Researcher: The target is a DUF3173 family protein from Lactobacillaceae, and the binder is an antibody Fv. Residue numbers count sequentially along each chain.
Target sequence: MKKMIDYQDLRQLGYPQNQARRIIRQAKANLVKEGFAFYNGKRVGLVPAAAVAKIIALPSLEDDE
Starting heavy-chain and light-chain sequences: VH: QVQLVQSGAEVKKPGSSVKVSCKASGGTISDSHISWVRQAPGQGLEWMGWINPNLDIKNYAQKFQGRVIITADESSNTAYMELNSLKSEDTAVYYCAKNPGSGDTSSSLDVYGGLDIWGQGTMVTVSS VL: DIVLTQTPLSLPVSLGDQASISCRSSQSLLNRFGNTNLHWYLQKPGQSPKLLIYKVSNRASGVPDRFSGSGSGTDFTLKISRVEAEDLGVYFCSQTAQGPRLTFGAGTKLELK

Predicted starting complex, target first:
Amino acid sequence: MKKMIDYQDLRQLGYPQNQARRIIRQAKANLVKEGFAFYNGKRVGLVPAAAVAKIIALPSLEDDE
Amino acid sequence: QVQLVQSGAEVKKPGSSVKVSCKASGGTISDSHISWVRQAPGQGLEWMGWINPNLDIKNYAQKFQGRVIITADESSNTAYMELNSLKSEDTAVYYCAKNPGSGDTSSSLDVYGGLDIWGQGTMVTVSS
Amino acid sequence: DIVLTQTPLSLPVSLGDQASISCRSSQSLLNRFGNTNLHWYLQKPGQSPKLLIYKVSNRASGVPDRFSGSGSGTDFTLKISRVEAEDLGVYFCSQTAQGPRLTFGAGTKLELK
């Protein structure tokens, strides 16, 4: 399990491309709200797996092994 | 401040379907995960599934897979649970409940922190 | 699936007593980040469940400090230091450790002797 993931990792988990991209966008928005302004960048496509785990309710995604 | 108000009680015949609504006020459902939990008379609580309305992400308990459809309508701020092919053992009170949204940064209360707001329940009676 | 076993199933008390309710899970609820997603609910007669304690020991908003939660791994306890009439009802433990799947214990009925 990667520490950092993008929408293509979510597609490999079975999410359609549009849904996978919306999940990444939501993770970025959440991180910006937490004070990590880096994720406000349009070209930022990698997010911490932990931020995505909260969105899809999959705690095992936070496991980096 | 967020309140969940459910549709009224229903009496159904075996083999029919029921659709229970859950309308949020004082906040939007799109910022929450909405779960459906039922309780047969005199029994414990049984989780049926949940939805993230903003992202249309759904998960159903295996027991209900194929019979339950959980949806949300952001424009009416309402979540729905439809249960098909009803049997007498489906007689129960059906609750909707929410946990904090994915963007809640409270250290202890997040999407894994339990169901903090519950609807009033909807009694569904399945009888001949 | 993770099974939560509550004991006792019925707990008769007098008002003012201390009460203790146990919840045991079939496997550890501790994740690698140190979080334990074990929660407690109270359902009063004729009402919806209400969240009391989340993540083992954190009181939900508006919950009196006479309620406390403790435990780790597989063994968890809810304590009420001085039972009041408004505390009567059924207590459920619950876990959210297995992804989206949520399970509940069978409940413990707190009732007057």

Modeller: None of these antibodies has been made or tested; the structures and the effects on binding are all computed predictions.

Researcher: Against the starting design as the baseline, rate the mutant with heavy-chain N52Q and D110E plus light-chain R32L and A97L: helps, hurts, or neutral?

Modeller: Hurts, by prediction, so the baseline stays. The clearest stake is light-chain R32 in CDR-L1, which forms a salt bridge with target D63. Leucine has no charge to replace it, a likely part of the loss. The other three residues make only marginal contacts in the baseline. The mutant has no reliable modelled pose, so its new contacts can't be read, and the four edits can't be separated.

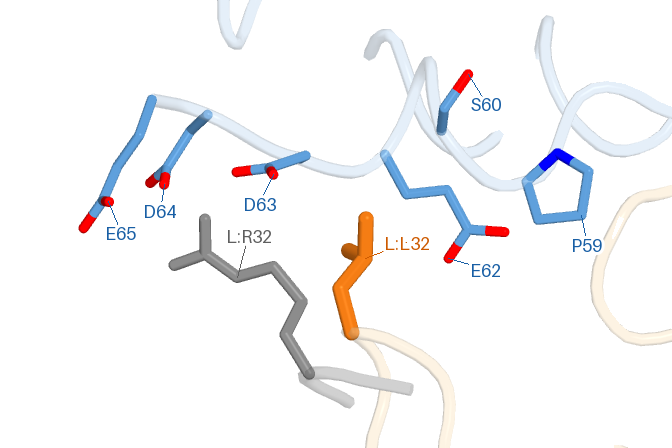
Light-chain R32L laid onto the earlier design's pose, with the old side chain gray, the new one orange, and target residues P59, S60, E62, D63, D64 and E65 blue. The close-ups each come from a single predicted structure, whose polar contacts are dashed; the discussion ignores those that don't recur across predictions.

Researcher: Next, heavy-chain I57L, V111I and Y112R together. Might this mutant be expected to bind the target more poorly?

Modeller: No; better binding is predicted, and it becomes the new baseline. In CDR-H3, Y112 lies against target K54, A57 and P59 and bonds to the backbone of A53. R112 instead reaches target E62 and forms a salt bridge, a sensible pairing of opposite charges that may contribute. I111 keeps K54 and adds A57, while L57 in CDR-H2 gives up Y15 and I23 but holds I55 and I56. Heavy-chain S108 also gains contacts with N30 and E34. Credit belongs to the set, not to any one edit.

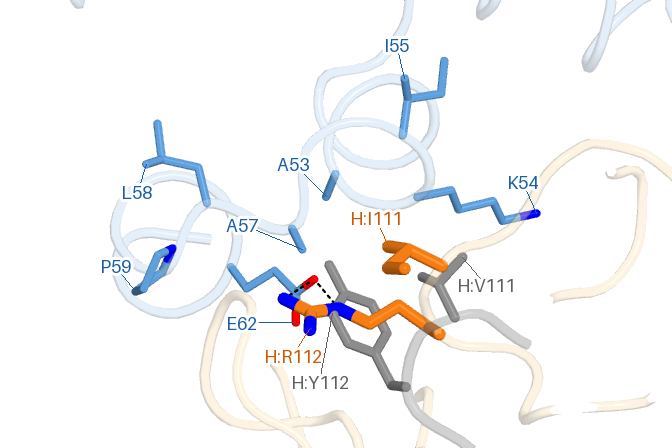
Heavy-chain Y112R and V111I beside target residues A53, K54, I55, A57, L58, P59 and E62.

Researcher: From that baseline, take heavy-chain S102G and I111V with light-chain F33Y and G99D. Would one anticipate weaker binding than the baseline's?

Modeller: No; better binding is predicted, and all four edits carry forward. Light-chain F33 touches target A50 and E65; Y33 moves to E62 and D64, where its polar hydroxyl may be more at home than a plain phenyl ring. D99, in CDR-L3, settles against P59. Heavy-chain V111 keeps its backbone pairing with K54 and adds I55. Position 102 has no steady contact before or after. Light-chain N31 gains a hydrogen bond to E62, although R32 loses one to the backbone of D64. The gain is shared.

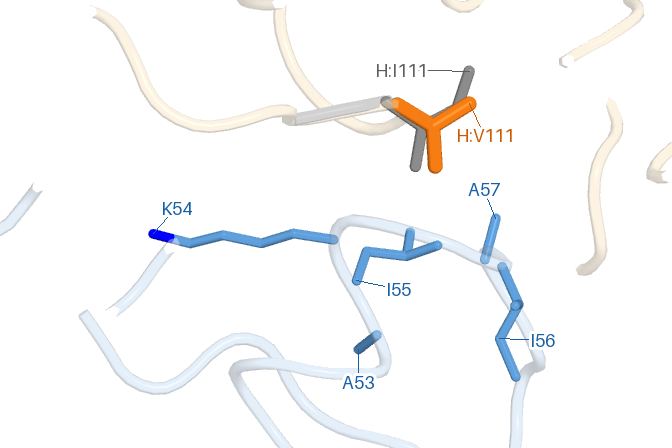
Heavy-chain I111V beside target residues A53, K54, I55, I56 and A57.

Researcher: Summarise the binding consequence of combining heavy-chain W50E and S108L with light-chain P100T.

Modeller: Greatly reduced binding is predicted; the baseline stands. W50, in CDR-H2, sits at the edge of target I55 and I56, and E50 makes no steady contact. L108 still lies against N30 and E34 but loses the serine's hydrogen bond to E34. Position 100 touches nothing steadily in either design. The pose also shifts, costing heavy-chain H33 its contacts with I55 and V111 its packing against K54. Placing a charge beside nonpolar isoleucines probably hurts, but the edits came together.

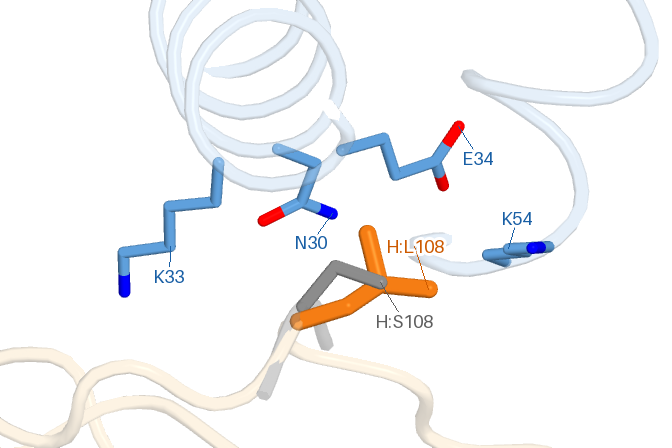
Heavy-chain S108L beside target residues N30, K33, E34 and K54.

Researcher: Rate heavy-chain H33Q and S108R with light-chain N35L and D99Q: helps, hurts, or neutral?

Modeller: Hurts badly, by prediction, and the baseline is unchanged. Heavy-chain H33, in CDR-H1, bonds to the backbone of target I55 and rests against that residue. S108 contacts N30 and E34, and light-chain D99 contacts P59. N35 has no steady contact. One plausible cost is swapping small S108 for bulky arginine in an occupied spot. Without a dependable pose for the mutant, that remains a guess, and the blame can't be divided.

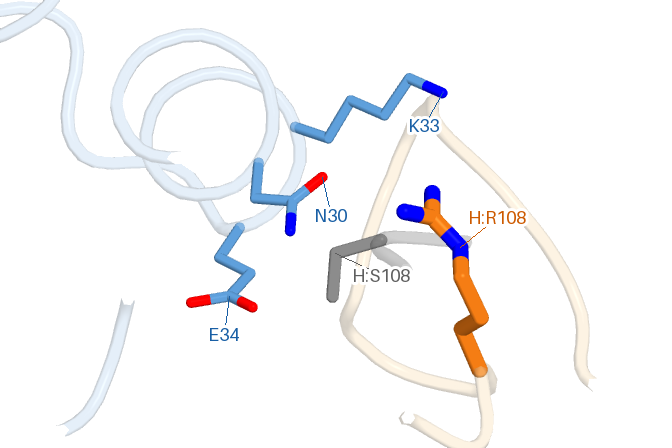
Heavy-chain S108R laid onto the earlier design's pose, beside target residues N30, K33 and E34.

Researcher: Consider heavy-chain H33Y and R112S with light-chain D99G. Might this mutant be expected to bind more poorly?

Modeller: Yes, much poorer binding is predicted, so nothing carries forward. Y33 keeps both of H33's contacts with target I55. The visible losses lie elsewhere. In the baseline, R112 rests on A57 and bonds to the backbone of L58; S112 holds neither. G99 exchanges contact with P59 for a marginal one with A57, though neighbouring light-chain P100 now meets A57. Heavy-chain V111 also loses its packing against K54. Serine is probably too short to cover what arginine covered, but the edits are not isolated.

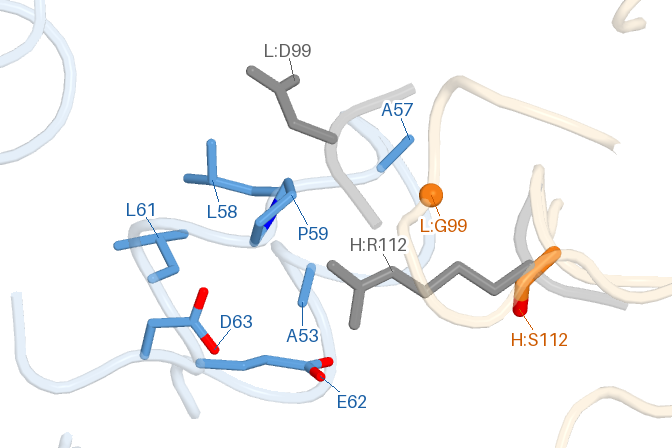
Heavy-chain R112S and light-chain D99G beside target residues A53, A57, L58, P59, L61, E62 and D63.

Researcher: Would one anticipate weaker binding from heavy-chain H33Y, S107T and S108E with light-chain Y33V?

Modeller: Yes, weaker binding is predicted, and the baseline holds. E108 stays near target N30 and E34 and gains a salt bridge with K54, but it puts one negative charge close to another at E34; that repulsion may offset the gain. Heavy-chain Y33 again preserves the I55 contacts, and T107 adds a backbone hydrogen bond to K33. Light-chain V33 keeps E62 but trades D64 for A50. Elsewhere, heavy-chain R112 gains a bond to the backbone of A53, while D56 loses its salt bridge with R22. No single edit can be blamed.

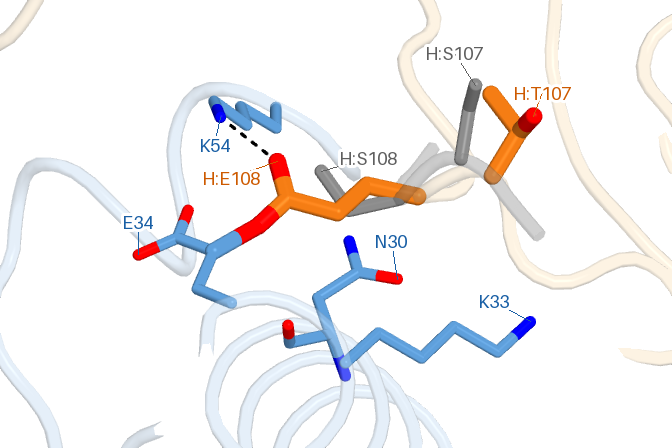
Heavy-chain S108E and S107T beside target residues N30, K33, E34 and K54.

Researcher: Summarise the binding consequence of heavy-chain D110L with light-chain R32Y and Y33D.

Modeller: Greatly reduced binding is predicted; the baseline stays. D110 lies against target K54, an attractive pairing of charges that leucine can't offer. On the light chain, R32 sits at the fringe of K2 and E62, and Y33 contacts E62 and D64. D33 would bring negative charge towards those acidic residues, a likely drawback. The mutant's own pose is too uncertain to confirm this or to rank the three edits.

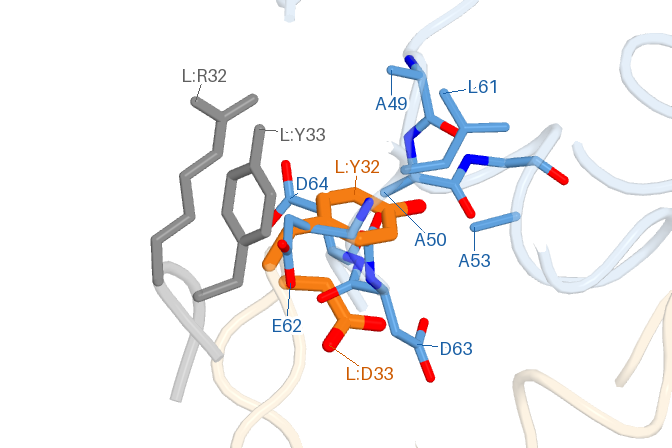
Light-chain R32Y and Y33D laid onto the earlier design's pose, beside target residues A49, A50, A51, A53, L61, E62, D63 and D64.

Researcher: Now a single edit, heavy-chain L57M. Helps, hurts, or neutral?

Modeller: Hurts, with a large predicted drop, and L57 stays. This CDR-H2 residue rests on target I56. M57 keeps that contact and adds Q19, while neighbouring L55 gains I23. The one listed loss is the salt bridge between heavy-chain D56 and target R22. The edit is isolated, so the prediction clearly disfavors methionine here, but these contacts don't account for so large a fall.

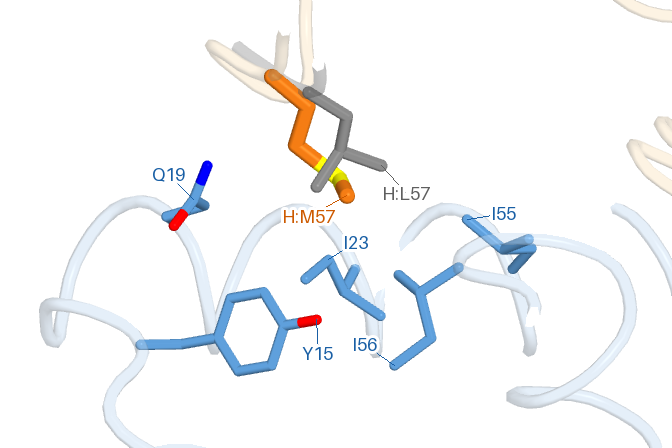
Heavy-chain L57M beside target residues Y15, Q19, I23, I55 and I56.

Researcher: Might heavy-chain N54E, L55K and L57A together be expected to bind more poorly?

Modeller: Yes, far poorer binding is predicted, and the baseline remains. All three residues are in CDR-H2. N54 makes a backbone hydrogen bond to target R22; L55 makes one to Q19 and packs against R22 and Q26; L57 covers I56. K55 would bring positive charge towards R22, and A57 would offer much less nonpolar surface. Either could plausibly hurt, but the mutant lacks a trustworthy pose and the effects can't be separated.

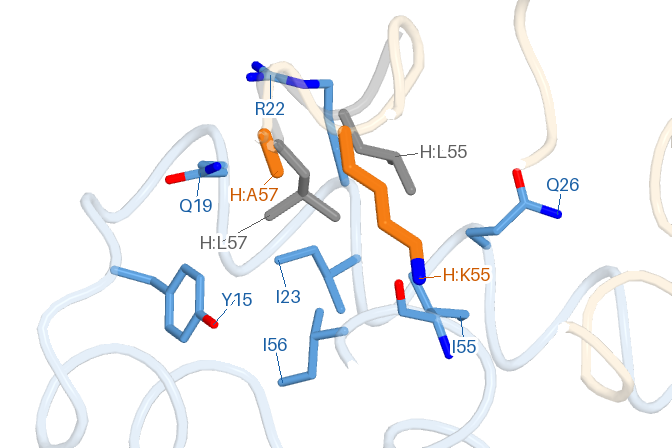
Heavy-chain L55K and L57A laid onto the earlier design's pose, beside target residues Y15, Q19, R22, I23, Q26, I55 and I56.

Researcher: Would one anticipate weaker binding than the baseline's from heavy-chain D56G alone?

Modeller: No, comparable binding is predicted, and the baseline is kept. D56 bonds through its backbone to target Q19, and its side chain forms a salt bridge with R22. G56 retains the backbone bond and loses the salt bridge, while heavy-chain L57 gains contact with I55. The salt bridge therefore seems to add little. Its loss is also unlikely to explain the L57M result by itself.

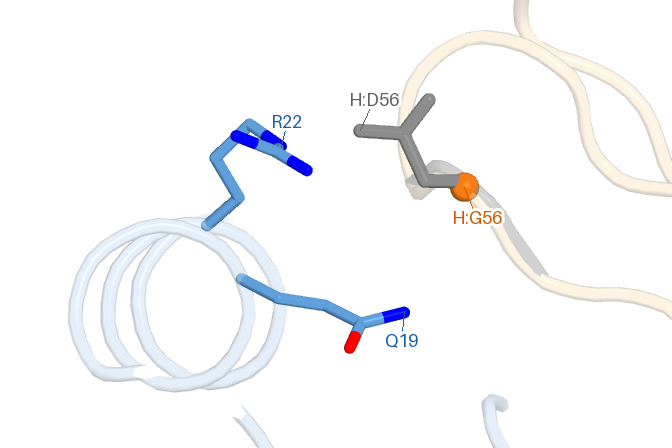
Heavy-chain D56G beside target residues Q19 and R22.

Researcher: Summarise the binding consequence of light-chain N35H.

Modeller: Reduced binding is predicted, so N35 stays. This CDR-L1 residue has no steady contact with the target, and neither does H35. The edit stands alone, so the penalty belongs to it, but the interface contacts give no reason for it.

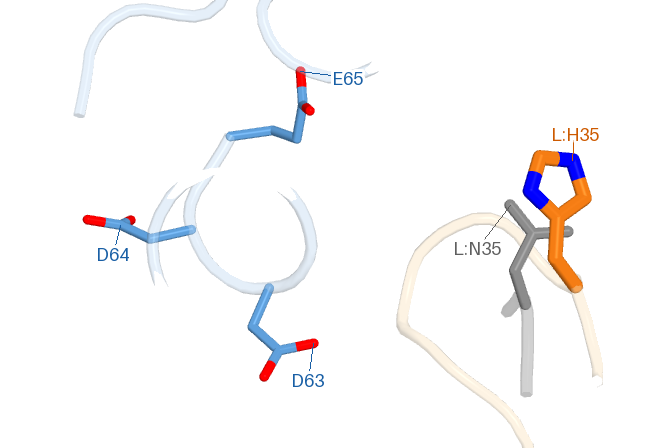
Light-chain N35H beside target residues D63, D64 and E65.

Researcher: Rate heavy-chain H33Y, D110Y and R112N with light-chain R32E: helps, hurts, or neutral?

Modeller: Hurts badly, by prediction; the baseline is unchanged. Light-chain E32 reverses a positive charge near target E62, so repulsion is a reasonable suspicion. D110Y removes the negative charge beside K54, and R112N shortens the side chain that meets A57 and the backbone of L58. H33 starts with its usual I55 contacts. No firm pose emerges for the mutant, so the share of each edit is unknown.

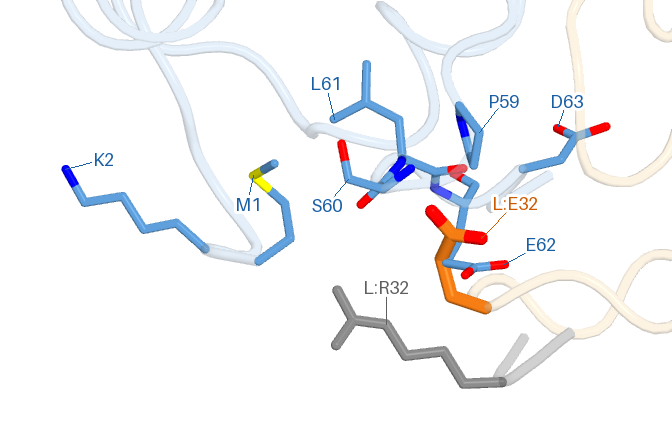
Light-chain R32E laid onto the earlier design's pose, beside target residues M1, K2, P59, S60, L61, E62 and D63.

Researcher: Might heavy-chain S106G, S108A and L109F with light-chain Y33W be expected to bind more poorly?

Modeller: Yes, much poorer binding is predicted, and none of the edits is kept. A108 still touches target N30 and E34 but can't make the serine's side-chain hydrogen bond to E34, a probable cost. F109 keeps its backbone bond to N30 but leaves Q26 for I55. Light-chain W33 abandons E62 and D64 for A49 and A50. G106 remains marginal near K33. Heavy-chain H33 loses its packing on I55, L57 its contact with I56, and D56 its salt bridge with R22. New contacts from heavy-chain L55 to I23, R112 to the backbone of A53 and light-chain R32 to M1 don't rescue the prediction.

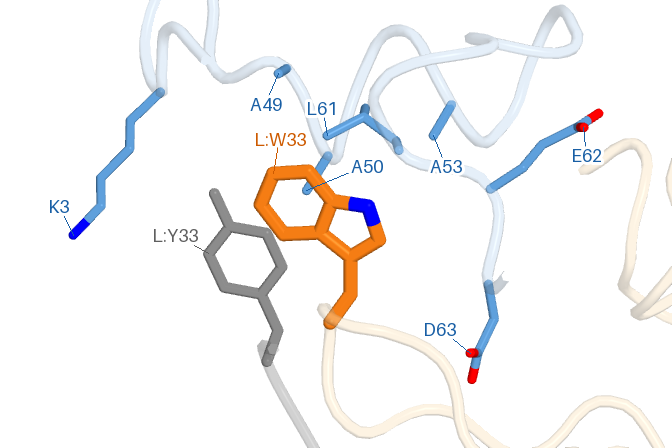
Light-chain Y33W beside target residues K3, A49, A50, A53, L61, E62 and D63.

Researcher: Would one anticipate weaker binding from light-chain N35G alone?

Modeller: No, comparable binding is predicted; the baseline stays. Neither N35 nor G35 makes steady contact with the target, so there is no direct interaction to lose. Position 35 apparently tolerates glycine better than histidine, for reasons the contacts don't show.

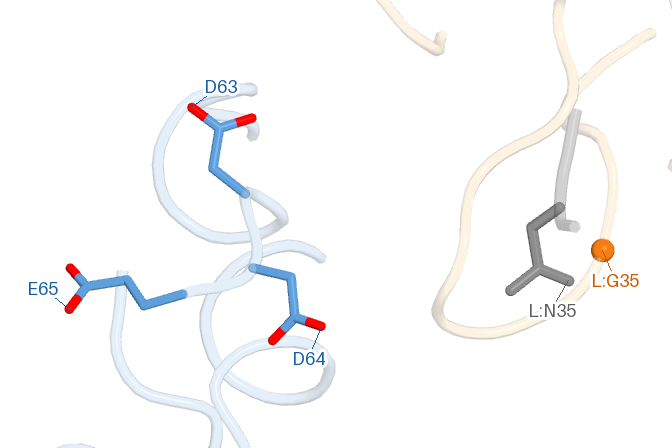
Light-chain N35G beside target residues D63, D64 and E65.

Researcher: Summarise the binding consequence of light-chain N31D.

Modeller: Essentially unaltered binding is predicted, and N31 is retained. N31 hydrogen-bonds to target E62; D31 makes no steady contact, as might be expected when two negative charges meet. Light-chain R32 now forms a salt bridge with E62, which may compensate. Heavy-chain L57 also gains I55, and R112 gains a bond to the backbone of A53.

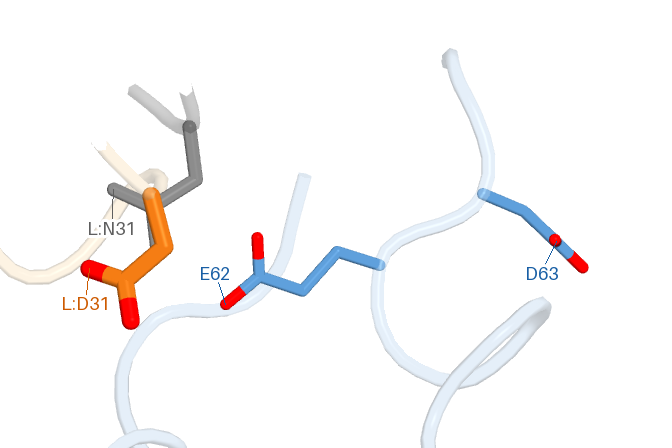
Light-chain N31D beside target residues E62 and D63.

Researcher: Rate heavy-chain R112L alone: helps, hurts, or neutral?

Modeller: Helps, by prediction, and it becomes the new baseline. R112 contacts target A57 and bonds to the backbone of L58. L112 gives up that bond but spreads across A53, K54, A57 and P59. A nonpolar side chain probably suits this largely nonpolar patch better. Heavy-chain W50 also gains I56 and A57, and L57 gains Y15. This edit is isolated, so the improvement is its own.

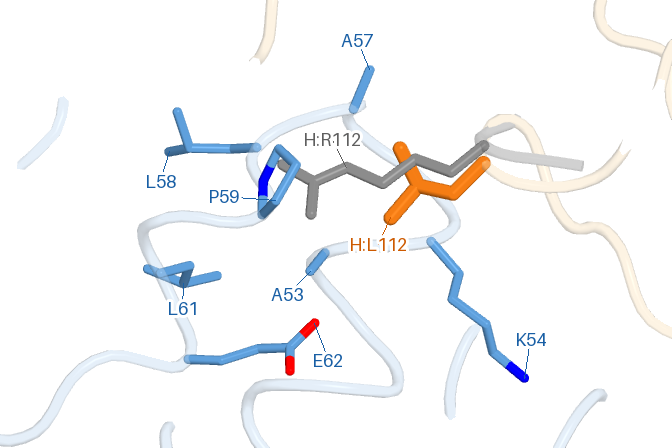
Heavy-chain R112L beside target residues A53, K54, A57, L58, P59, L61 and E62.

Researcher: Which design is best overall, and how does it compare with the start?

Modeller: The last baseline is the best, with far better predicted binding than the start and a modelled interface of moderate confidence. It carries heavy-chain I57L, S102G and Y112L, and light-chain F33Y and G99D; heavy-chain position 111 is valine again.
Final heavy-chain and light-chain sequences: VH: QVQLVQSGAEVKKPGSSVKVSCKASGGTISDSHISWVRQAPGQGLEWMGWINPNLDLKNYAQKFQGRVIITADESSNTAYMELNSLKSEDTAVYYCAKNPGGGDTSSSLDVLGGLDIWGQGTMVTVSS VL: DIVLTQTPLSLPVSLGDQASISCRSSQSLLNRYGNTNLHWYLQKPGQSPKLLIYKVSNRASGVPDRFSGSGSGTDFTLKISRVEAEDLGVYFCSQTAQDPRLTFGAGTKLELK

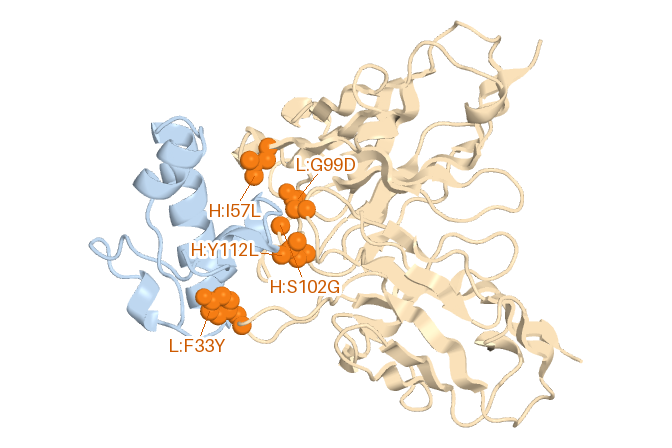
The whole final complex, with the target pale blue, the binder pale orange, and side chains that differ from the start shown as orange spheres.

Researcher: What does this target want from a binder?

Modeller: The predictions favor a nonpolar centre with polar and charged contacts around it. At heavy-chain 112, leucine over target A53, A57 and P59 is the best-supported choice; serine and asparagine appear only in losing combinations. At heavy-chain 57, keep leucine: methionine alone is strongly disfavored, and alanine fails in company. Keep W50 and L55 near the target's nonpolar and helical surfaces, and V111 along K54.

Around that centre, small S108 suits N30 and E34; every replacement tried there loses, though always alongside other edits. D110 fits beside K54 on the same evidence. H33 is the safe choice against I55, since tyrosine keeps its contacts but never appears in a winning mutant.

On the light chain, favor positive R32 near the acidic E62 to D64 stretch, with Y33 beside it and D99 near P59. Support for these is shared among edits. Avoid adding negative charge near E62 without compensation: N31D is neutral, while R32E and Y33D occur in sharply worse combinations.

Not every contact matters equally. Heavy-chain D56 can lose its salt bridge with little predicted cost, while light-chain N35 touches nothing steadily yet disfavors histidine. Contacts are a guide, not a complete explanation.